Student: The target is the bacterial flagellar protein FliT: MYKQILELTEEIETVIGTDDHVRLQNLMARRAEYFSVMEGQGPQPSPGAITIIKKIQECESRCQEQAIRKIESLKKDMDEIRKGKRLGKAYGRFASNG

The starting minibinder is: MSLFEEVEEQLKKSGTPFDLLIQLLIEAKELHKKAKDEGDEEAEEEAEETFEKAFEYAEKYSLKPDEELFEKAEKEEEEEEEEQ

Structure prediction before any mutation:
């Protein structure tokens, strides 16, 4: 259970930077199924489980940092697009969208 | 509650925040592409909403591991192995 969550989370980390959003969403759905099982079973202590759980959360943190950095980059790009549109409207460049 | 149970509880709590953040990333990338490549003004507005939601969400929910808790739990596990 914990090992499968780790493997899926690590695979999400490798896919997060790609354009394969369908694969990313499928991985997330599979991971969520294991979380649902974990919530229903109660604690399953075993040798190495704490280390595996730590690796899952470290991986989740890396994914969060990557996601936020990417979104910040997209926002900067969008701000530049918006500046260009406002200048275009002010100078009447609007009509030449062909 | 045992240290293992506390560690597992933190993992359980991270599931929904992680999933939502990744969904917001996917949405942000798709809307940005539409706005940039197609000049889609509706996508531009939706992207800005998505960016802000993602930033607010990331500030609300930390996905960083509780290092003190893991240090205690790892030491307890190591001591149990040595006692065998």
């Amino acid at each position: 259970m914990y090992k499968q969550i780790l493997e899926l989370t690590e695979e999400i980390e490798t896919v997060i930077g790609t354009d394969d959003h369908v694969r990313l969403q499928n991985l997330m759905a599979r991971r969520a199924e294991y979380f649902s099982v974990m919530e229903g079973q109660g604690p399953q202590p075993s040798p190495g489980a704490i280390t595996i759980i730590k690796k899952i959360q470290e991986c989740e943190s890396r994914c969060q940092e990557q996601a936020i950095r990417k979104i910040e980059s997209l926002k900067k790009d969008m701000d530049e697009i918006r500046k260009g549109k406002r200048l275009g409207k002010a100078y009447g460049r609007f009509a030449s969208n062909g | 509650m045992s240290l293992f149970e506390e560690v597992e509880e933190q993992l359980k709590k991270s599931g929904t925040p992680f999933d939502l953040l990744i969904q917001l990333l996917i949405e942000a990338k798709e809307l940005h592409k539409k706005a940039k490549d197609e000049g889609d003004e509706e996508a531009e507005e939706e992207a800005e909403e998505t960016f802000e939601k993602a930033f607010e969400y990331a500030e609300k929910y930390s996905l960083k591991p509780d290092e003190e808790l893991f240090e205690k739990a790892e030491k307890e596990e190591e001591e149990e192995e040595e006692e065998q």

Every structure and binding effect discussed here is a computational prediction, not a measurement.

Taking this binder as the template, how would a variant with L21A+I22V compare in affinity?

Tutor: Predicted affinity is comparable, so the template stays. In helix 1, A21 gives up leucine's packing on target Q64 and A67, while V22 keeps target L24 and M28 but loses I16. New contacts elsewhere, including binder Y57 with target Q64, may compensate.

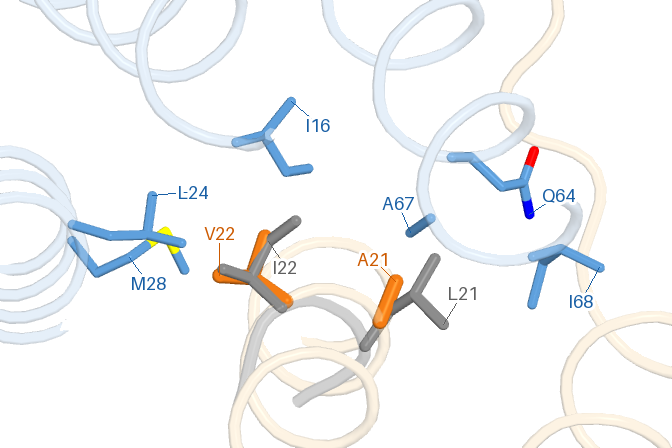
L21A+I22V near target I16, L24, M28, Q64 and A67, with old side chains gray, new ones orange and target residues blue. In every panel, a dashed line is a polar contact in that particular model; the description keeps to bonds found in a majority of the models.

Student: What does E44D+P65A do to affinity?

Tutor: It reduces predicted affinity. The shorter D44 in helix 2 moves its salt bridge from target K85 to R82. In the loop, A65 only grazes target Q57, whereas proline rests on Q57 and E58. Losing that ring may cost both packing and rigidity.

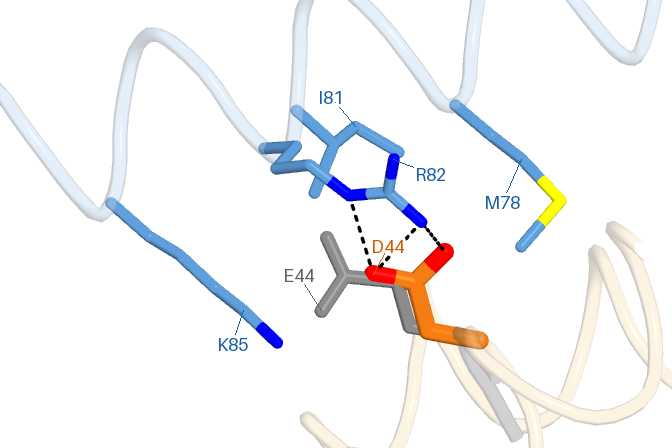
E44D with target M78, I81, R82 and K85.

Student: Is D19W+L21R+F51V enhancing, neutral or detrimental?

Tutor: Strongly detrimental, as modelled. W19 trades a salt bridge with target R31 for hydrophobic contacts, and R21 leaves target Q64 and A67. In helix 2, F51 covers target I71, L74, K75 and M78, but valine reaches only M78. Any of these could contribute.

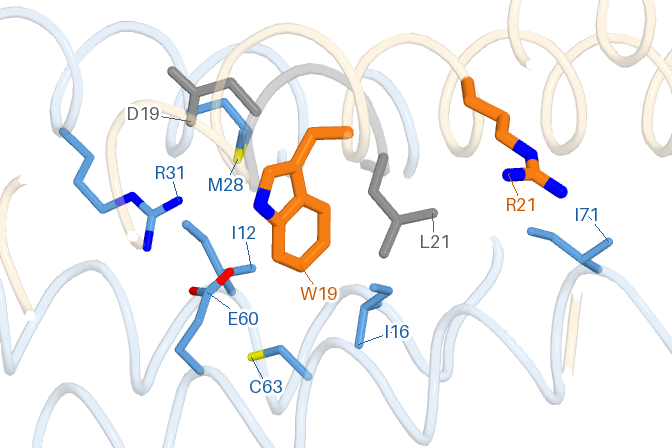
D19W+L21R with target I12, I16, M28, R31, C63 and I71.

Student: Is L11F+A54E likely to hurt the interaction?

Tutor: Yes, the predicted loss is large. Binder L11 sits among target Y2, F35, M38, I53 and I56. Phenylalanine exchanges Y2 for I5, and binder residues 4, 8 and 10 lose contacts, suggesting crowding. Binder E54 also places a charge against hydrophobic target I71.

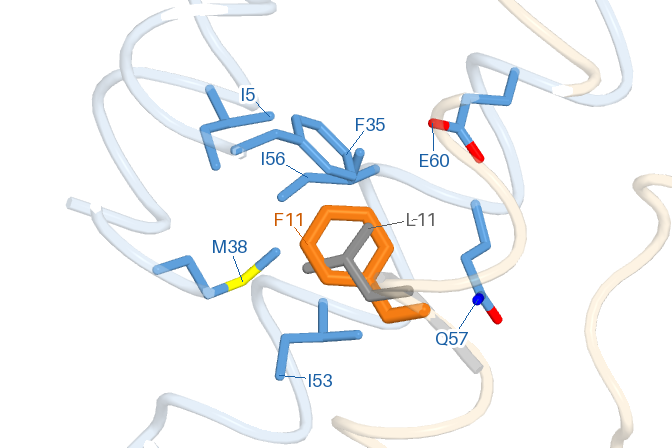
L11F with target I5, F35, M38, I53 and I56.

Student: How would a variant differing only by K12V+L25D compare?

Tutor: Its computed affinity is roughly unchanged. V12 touches target M38 and E39 as lysine does. D25 keeps target I16 and A67 but loses K70 and I71. That is surprising tolerance for a charge on a hydrophobic surface, though binder A28 now reaches I71.

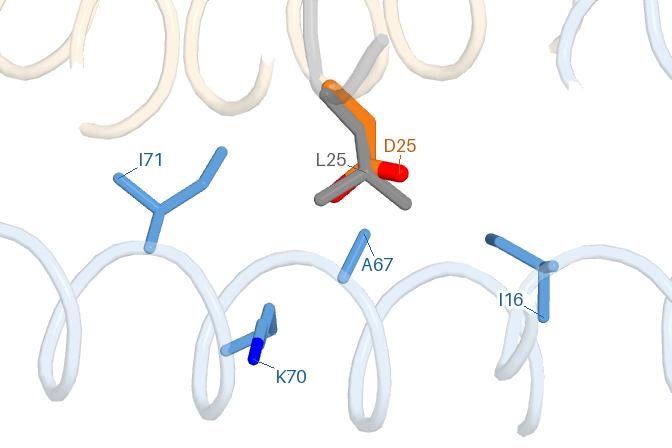
L25D with target I16, A67, K70 and I71.

Student: What effect does E41H+F51V+E77M have?

Tutor: Predicted affinity falls. V51 loses target L74 and M78, again covering less than the aromatic ring. In helix 3, M77 swaps a hydrogen bond to the target G48 backbone for packing around P45 and I50. H41 makes no lasting contact, where glutamate makes little anyway.

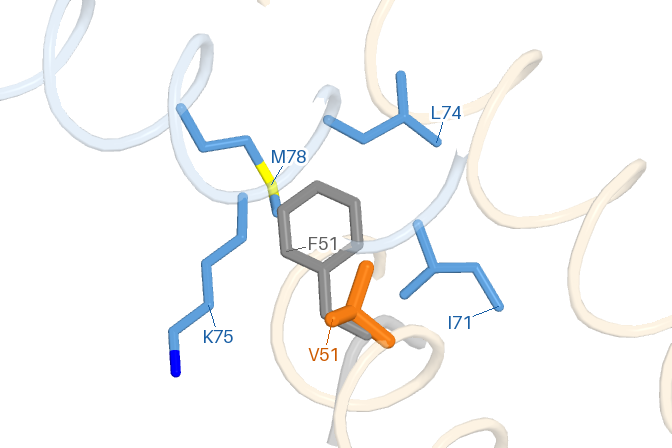
F51V with target I71, L74, K75 and M78.

Student: How would you classify F55W+L63I+A73L?

Tutor: Detrimental in the prediction. Although larger, W55 in helix 2 loses target I71 and K75, so it may fit poorly. Loop residue I63 gains backbone hydrogen bonds to target S61 and Q64, and L73 still meets I50, but binder E77 loses its bond to target G48.

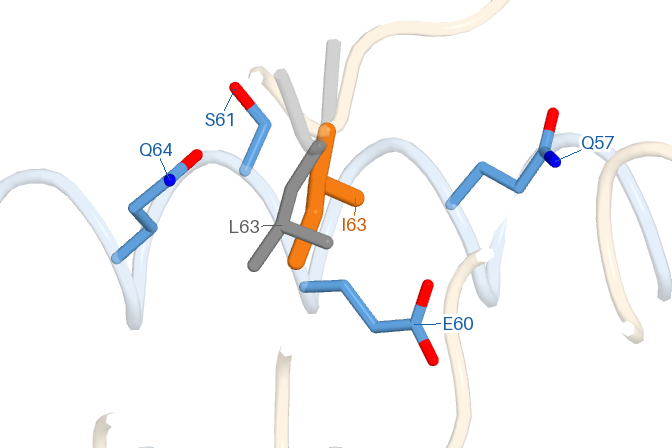
L63I with target Q57, E60, S61 and Q64.

Student: Would F18I+E41Q+F51L weaken binding?

Tutor: Yes, it is expected to weaken it greatly. Binder F18 spans target I12, R31, E60 and C63; isoleucine loses the first two and picks up Q64. L51 loses target M78, while Q41 stays peripheral. Removing the two rings is the likely cause, though their effects cannot be separated.

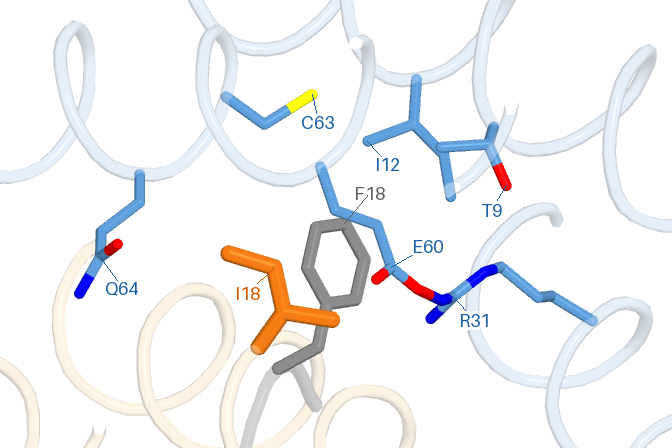
F18I with target I12, R31, E60, C63 and Q64.

Student: How would K12R+Q23K compare with the template?

Tutor: Predicted affinity is similar. R12 retains target M38 and E39, while K23 lets go of M28. The salt bridge from binder D19 to target R31 also disappears, so it seems dispensable here.

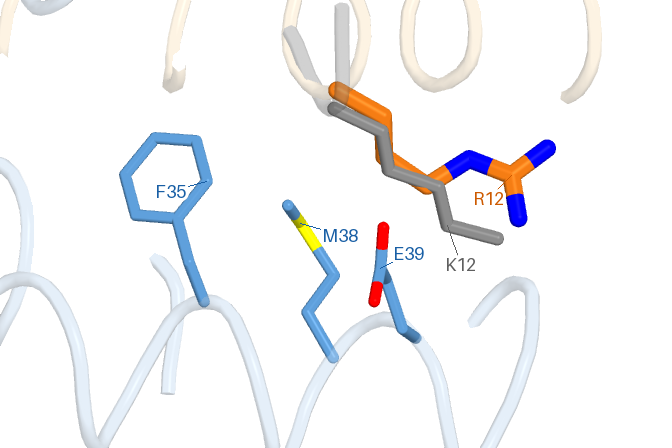
K12R with target F35, M38 and E39.

Student: What does E8Q+D19N+E30A do?

Tutor: It sharply reduces predicted affinity, and the complex cannot be modelled reliably. In the template, these helix 1 acids hydrogen-bond to target Y2, pair with R31 and hydrogen-bond to H21, respectively. All three charges go at once, and without a dependable structure the cause is unclear.

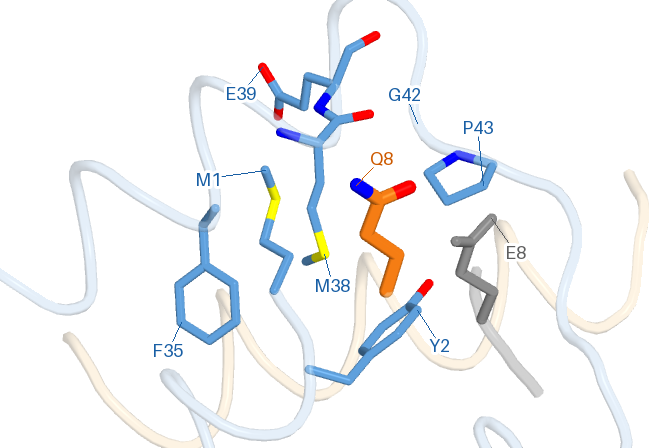
E8Q with target Y2, M38, G42 and P43.

Student: Does F4Y+E48L count as enhancing, neutral or detrimental?

Tutor: Highly detrimental by prediction, with the binder's placement uncertain. The template's F4 nestles among target Y2, the P43 to P45 loop, I50 and I53, where an added hydroxyl might not fit. Leucine at 48 cannot keep glutamate's salt bridge with target K75.

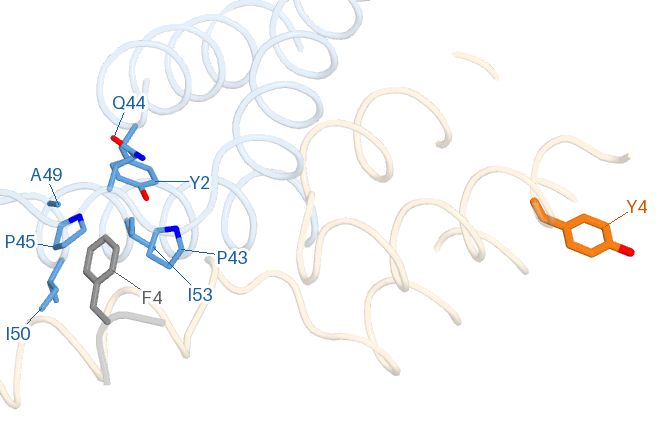
F4Y laid onto the template's pose, with target Y2, P43, P45, I50 and I53.

Student: Is F4I+I26L+A58E likely to hurt?

Tutor: Yes, severely in the prediction, and no trustworthy arrangement emerges. Isoleucine replaces the ring at 4, leucine reshapes the side chain facing target H21, L24 and Q25, and glutamate brings charge where alanine touches target I68. None can be blamed individually.

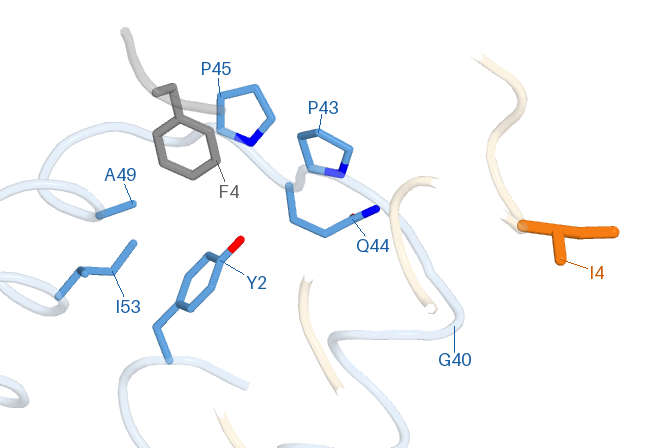
F4I laid onto the template's pose, with target Y2, P43, P45 and I53.

Student: How would a variant with E8D+A54K compare?

Tutor: Its predicted affinity is lower. The shorter D8 still hydrogen-bonds to target Y2, but packs against P43 instead of Y2 and M38. Binder K54 finds no stable partner. Farther along helix 1, K29 and E30 lose hydrogen bonds to target I16 and H21, which may matter too.

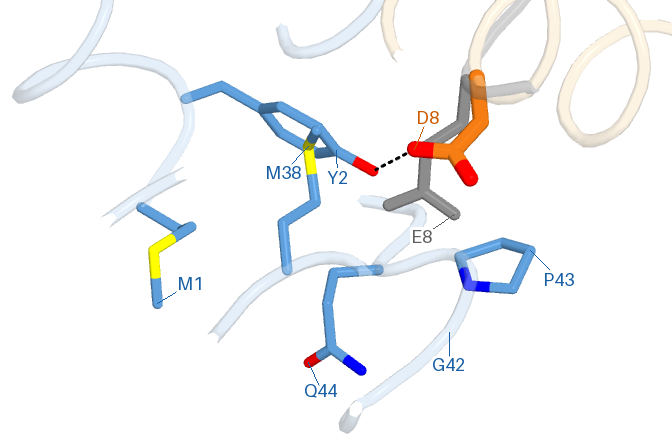
E8D with target Y2, M38 and P43.

Student: What happens to affinity with F18Y+G39N+F70L?

Tutor: The computed affinity drops steeply, without a reliable model of the complex. Tyrosine adds a hydroxyl where F18 packs against target I12 and C63, possibly a poor fit. N39 replaces a flexible loop glycine, and L70 removes a ring lying on target I53, K54 and Q57.

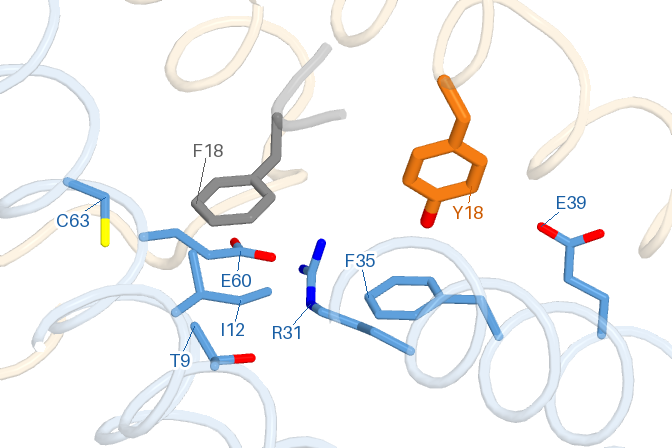
F18Y laid onto the template's pose, with target I12, R31, E60 and C63.

Student: Which class does E8H+F70N fall into?

Tutor: Neutral, as predicted. H8 preserves the contacts with target Y2 and M38 and adds G42 and P43. N70, in helix 3, replaces aromatic packing with a hydrogen bond to target Q57. Apparently neither the acid nor the ring is indispensable.

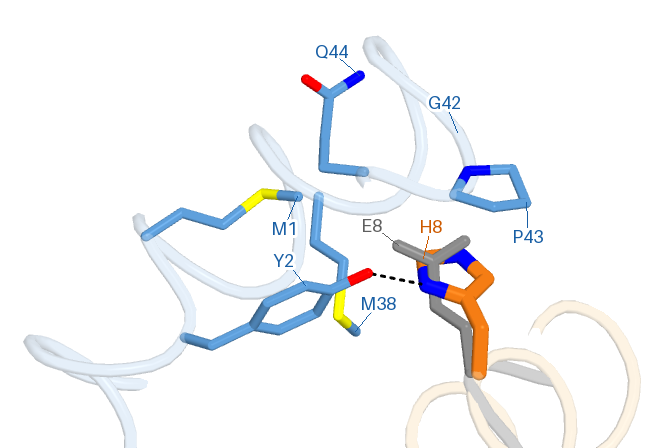
E8H with target Y2, M38, G42 and P43.

Student: Would F4P+E8K+F55L harm the interaction?

Tutor: No, it is predicted to help, and this variant becomes the template. P4 keeps only target P45 and I50. K8 leaves target Y2 and hydrogen-bonds to the backbone of M38 and G42, where carbonyl oxygens suit its positive charge. Binder S2 and E5 now engage target Q44, while L55 retains I68, I71 and E72. The start of helix 1 seems to settle differently against the target loop, but no single mutation can take the credit.

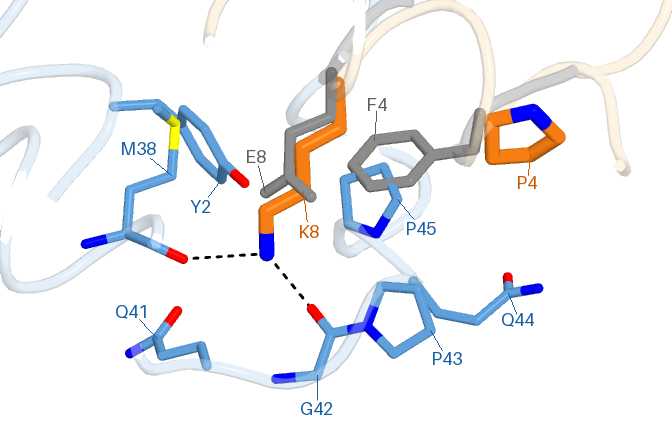
F4P+E8K with target Y2, M38, G42, P43, Q44 and P45.

Student: How would E5L+K12R+F70W compare with this template?

Tutor: Predicted affinity is lower. L5 cannot keep glutamate's hydrogen bond to target Q44, and it loses P43 too. R12 gains a salt bridge with target E39, and W70 a hydrogen bond to Q57, but these apparently do not make up for the losses.

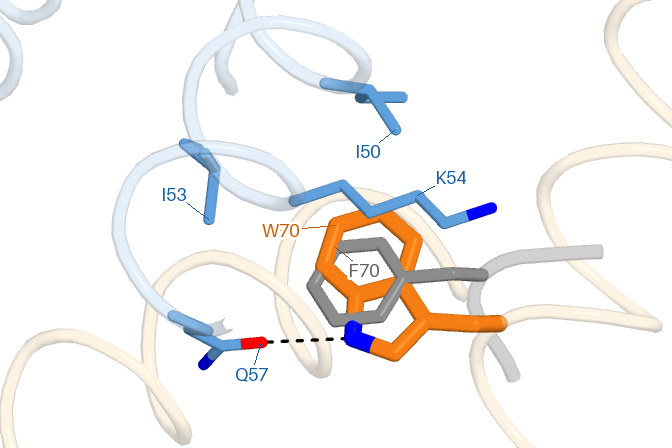
F70W with target I50, I53, K54 and Q57.

Student: What does K33R+F70L do to affinity?

Tutor: It raises predicted affinity, so both mutations join the template. Position 33 has no persistent target contact before or after. L70 keeps target K54 but releases I50, I53 and Q57, while binder V7 gains I50. These contacts do not explain the improvement. They come with the same F70L as an earlier, much poorer variant, so context matters.

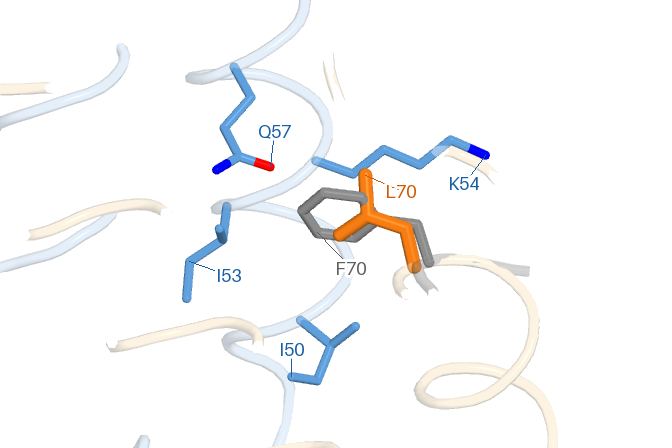
F70L with target I50, I53, K54 and Q57.

Student: Is L25V+A35L enhancing, neutral or detrimental?

Tutor: The prediction is detrimental, so the template stays. V25 loses target I16 and K70, while L35 adds I81 to alanine's contact with M78. Since aspartate at 25 is tolerated in an earlier variant, lost hydrophobic packing alone is an incomplete explanation. Valine's poorer fit to a helix or the bulk at 35 may contribute.

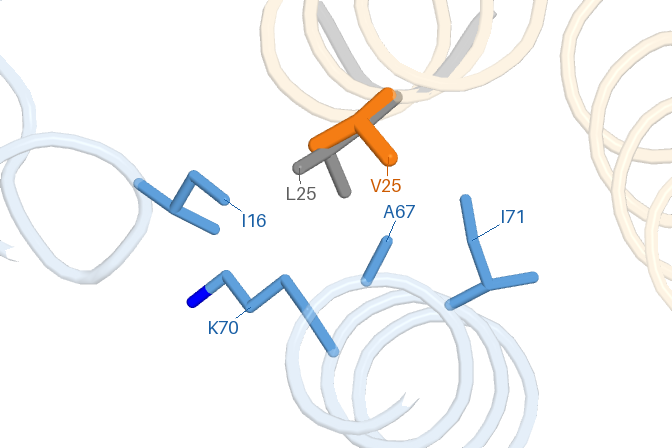
L25V with target I16, A67, K70 and I71.

Student: Which design is best overall?

Tutor: The one carrying F4P+E8K+K33R+F55L+F70L, which has a confidently modelled interface and is predicted to bind better than the start: MSLPEEVKEQLKKSGTPFDLLIQLLIEAKELHRKAKDEGDEEAEEEAEETFEKALEYAEKYSLKPDEELLEKAEKEEEEEEEEQ

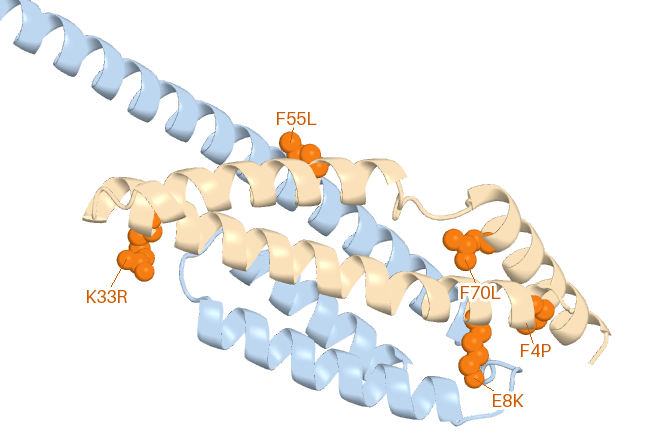
The final complex, target pale blue and binder pale orange, with side chains that differ from the start as orange spheres.

Student: What does this target want from a binder?

Tutor: The predictions favor keeping a hydrophobic core: binder L11 among target F35, M38, I53 and I56, F18 against I12 and C63, and F51 across I71, L74 and M78. Every variant changing one of these fares worse, although always alongside other mutations.

At the start of helix 1, they favor P4 with K8 reaching the target backbone near G42, and E5 bonding to target Q44. Leucines at 55 and 70 belong to the improved combinations, whereas tryptophans there appear in poorer ones. Binder position 12 accepts varied side chains, and 21 and 22 tolerate trimming.

The predictions argue against replacing the rings at 18 and 51, enlarging L11, or putting charges at binder 54 and 58, which face target I68 and I71. Extra contacts alone are a poor guide, since several variants gain them and still have lower predicted affinity.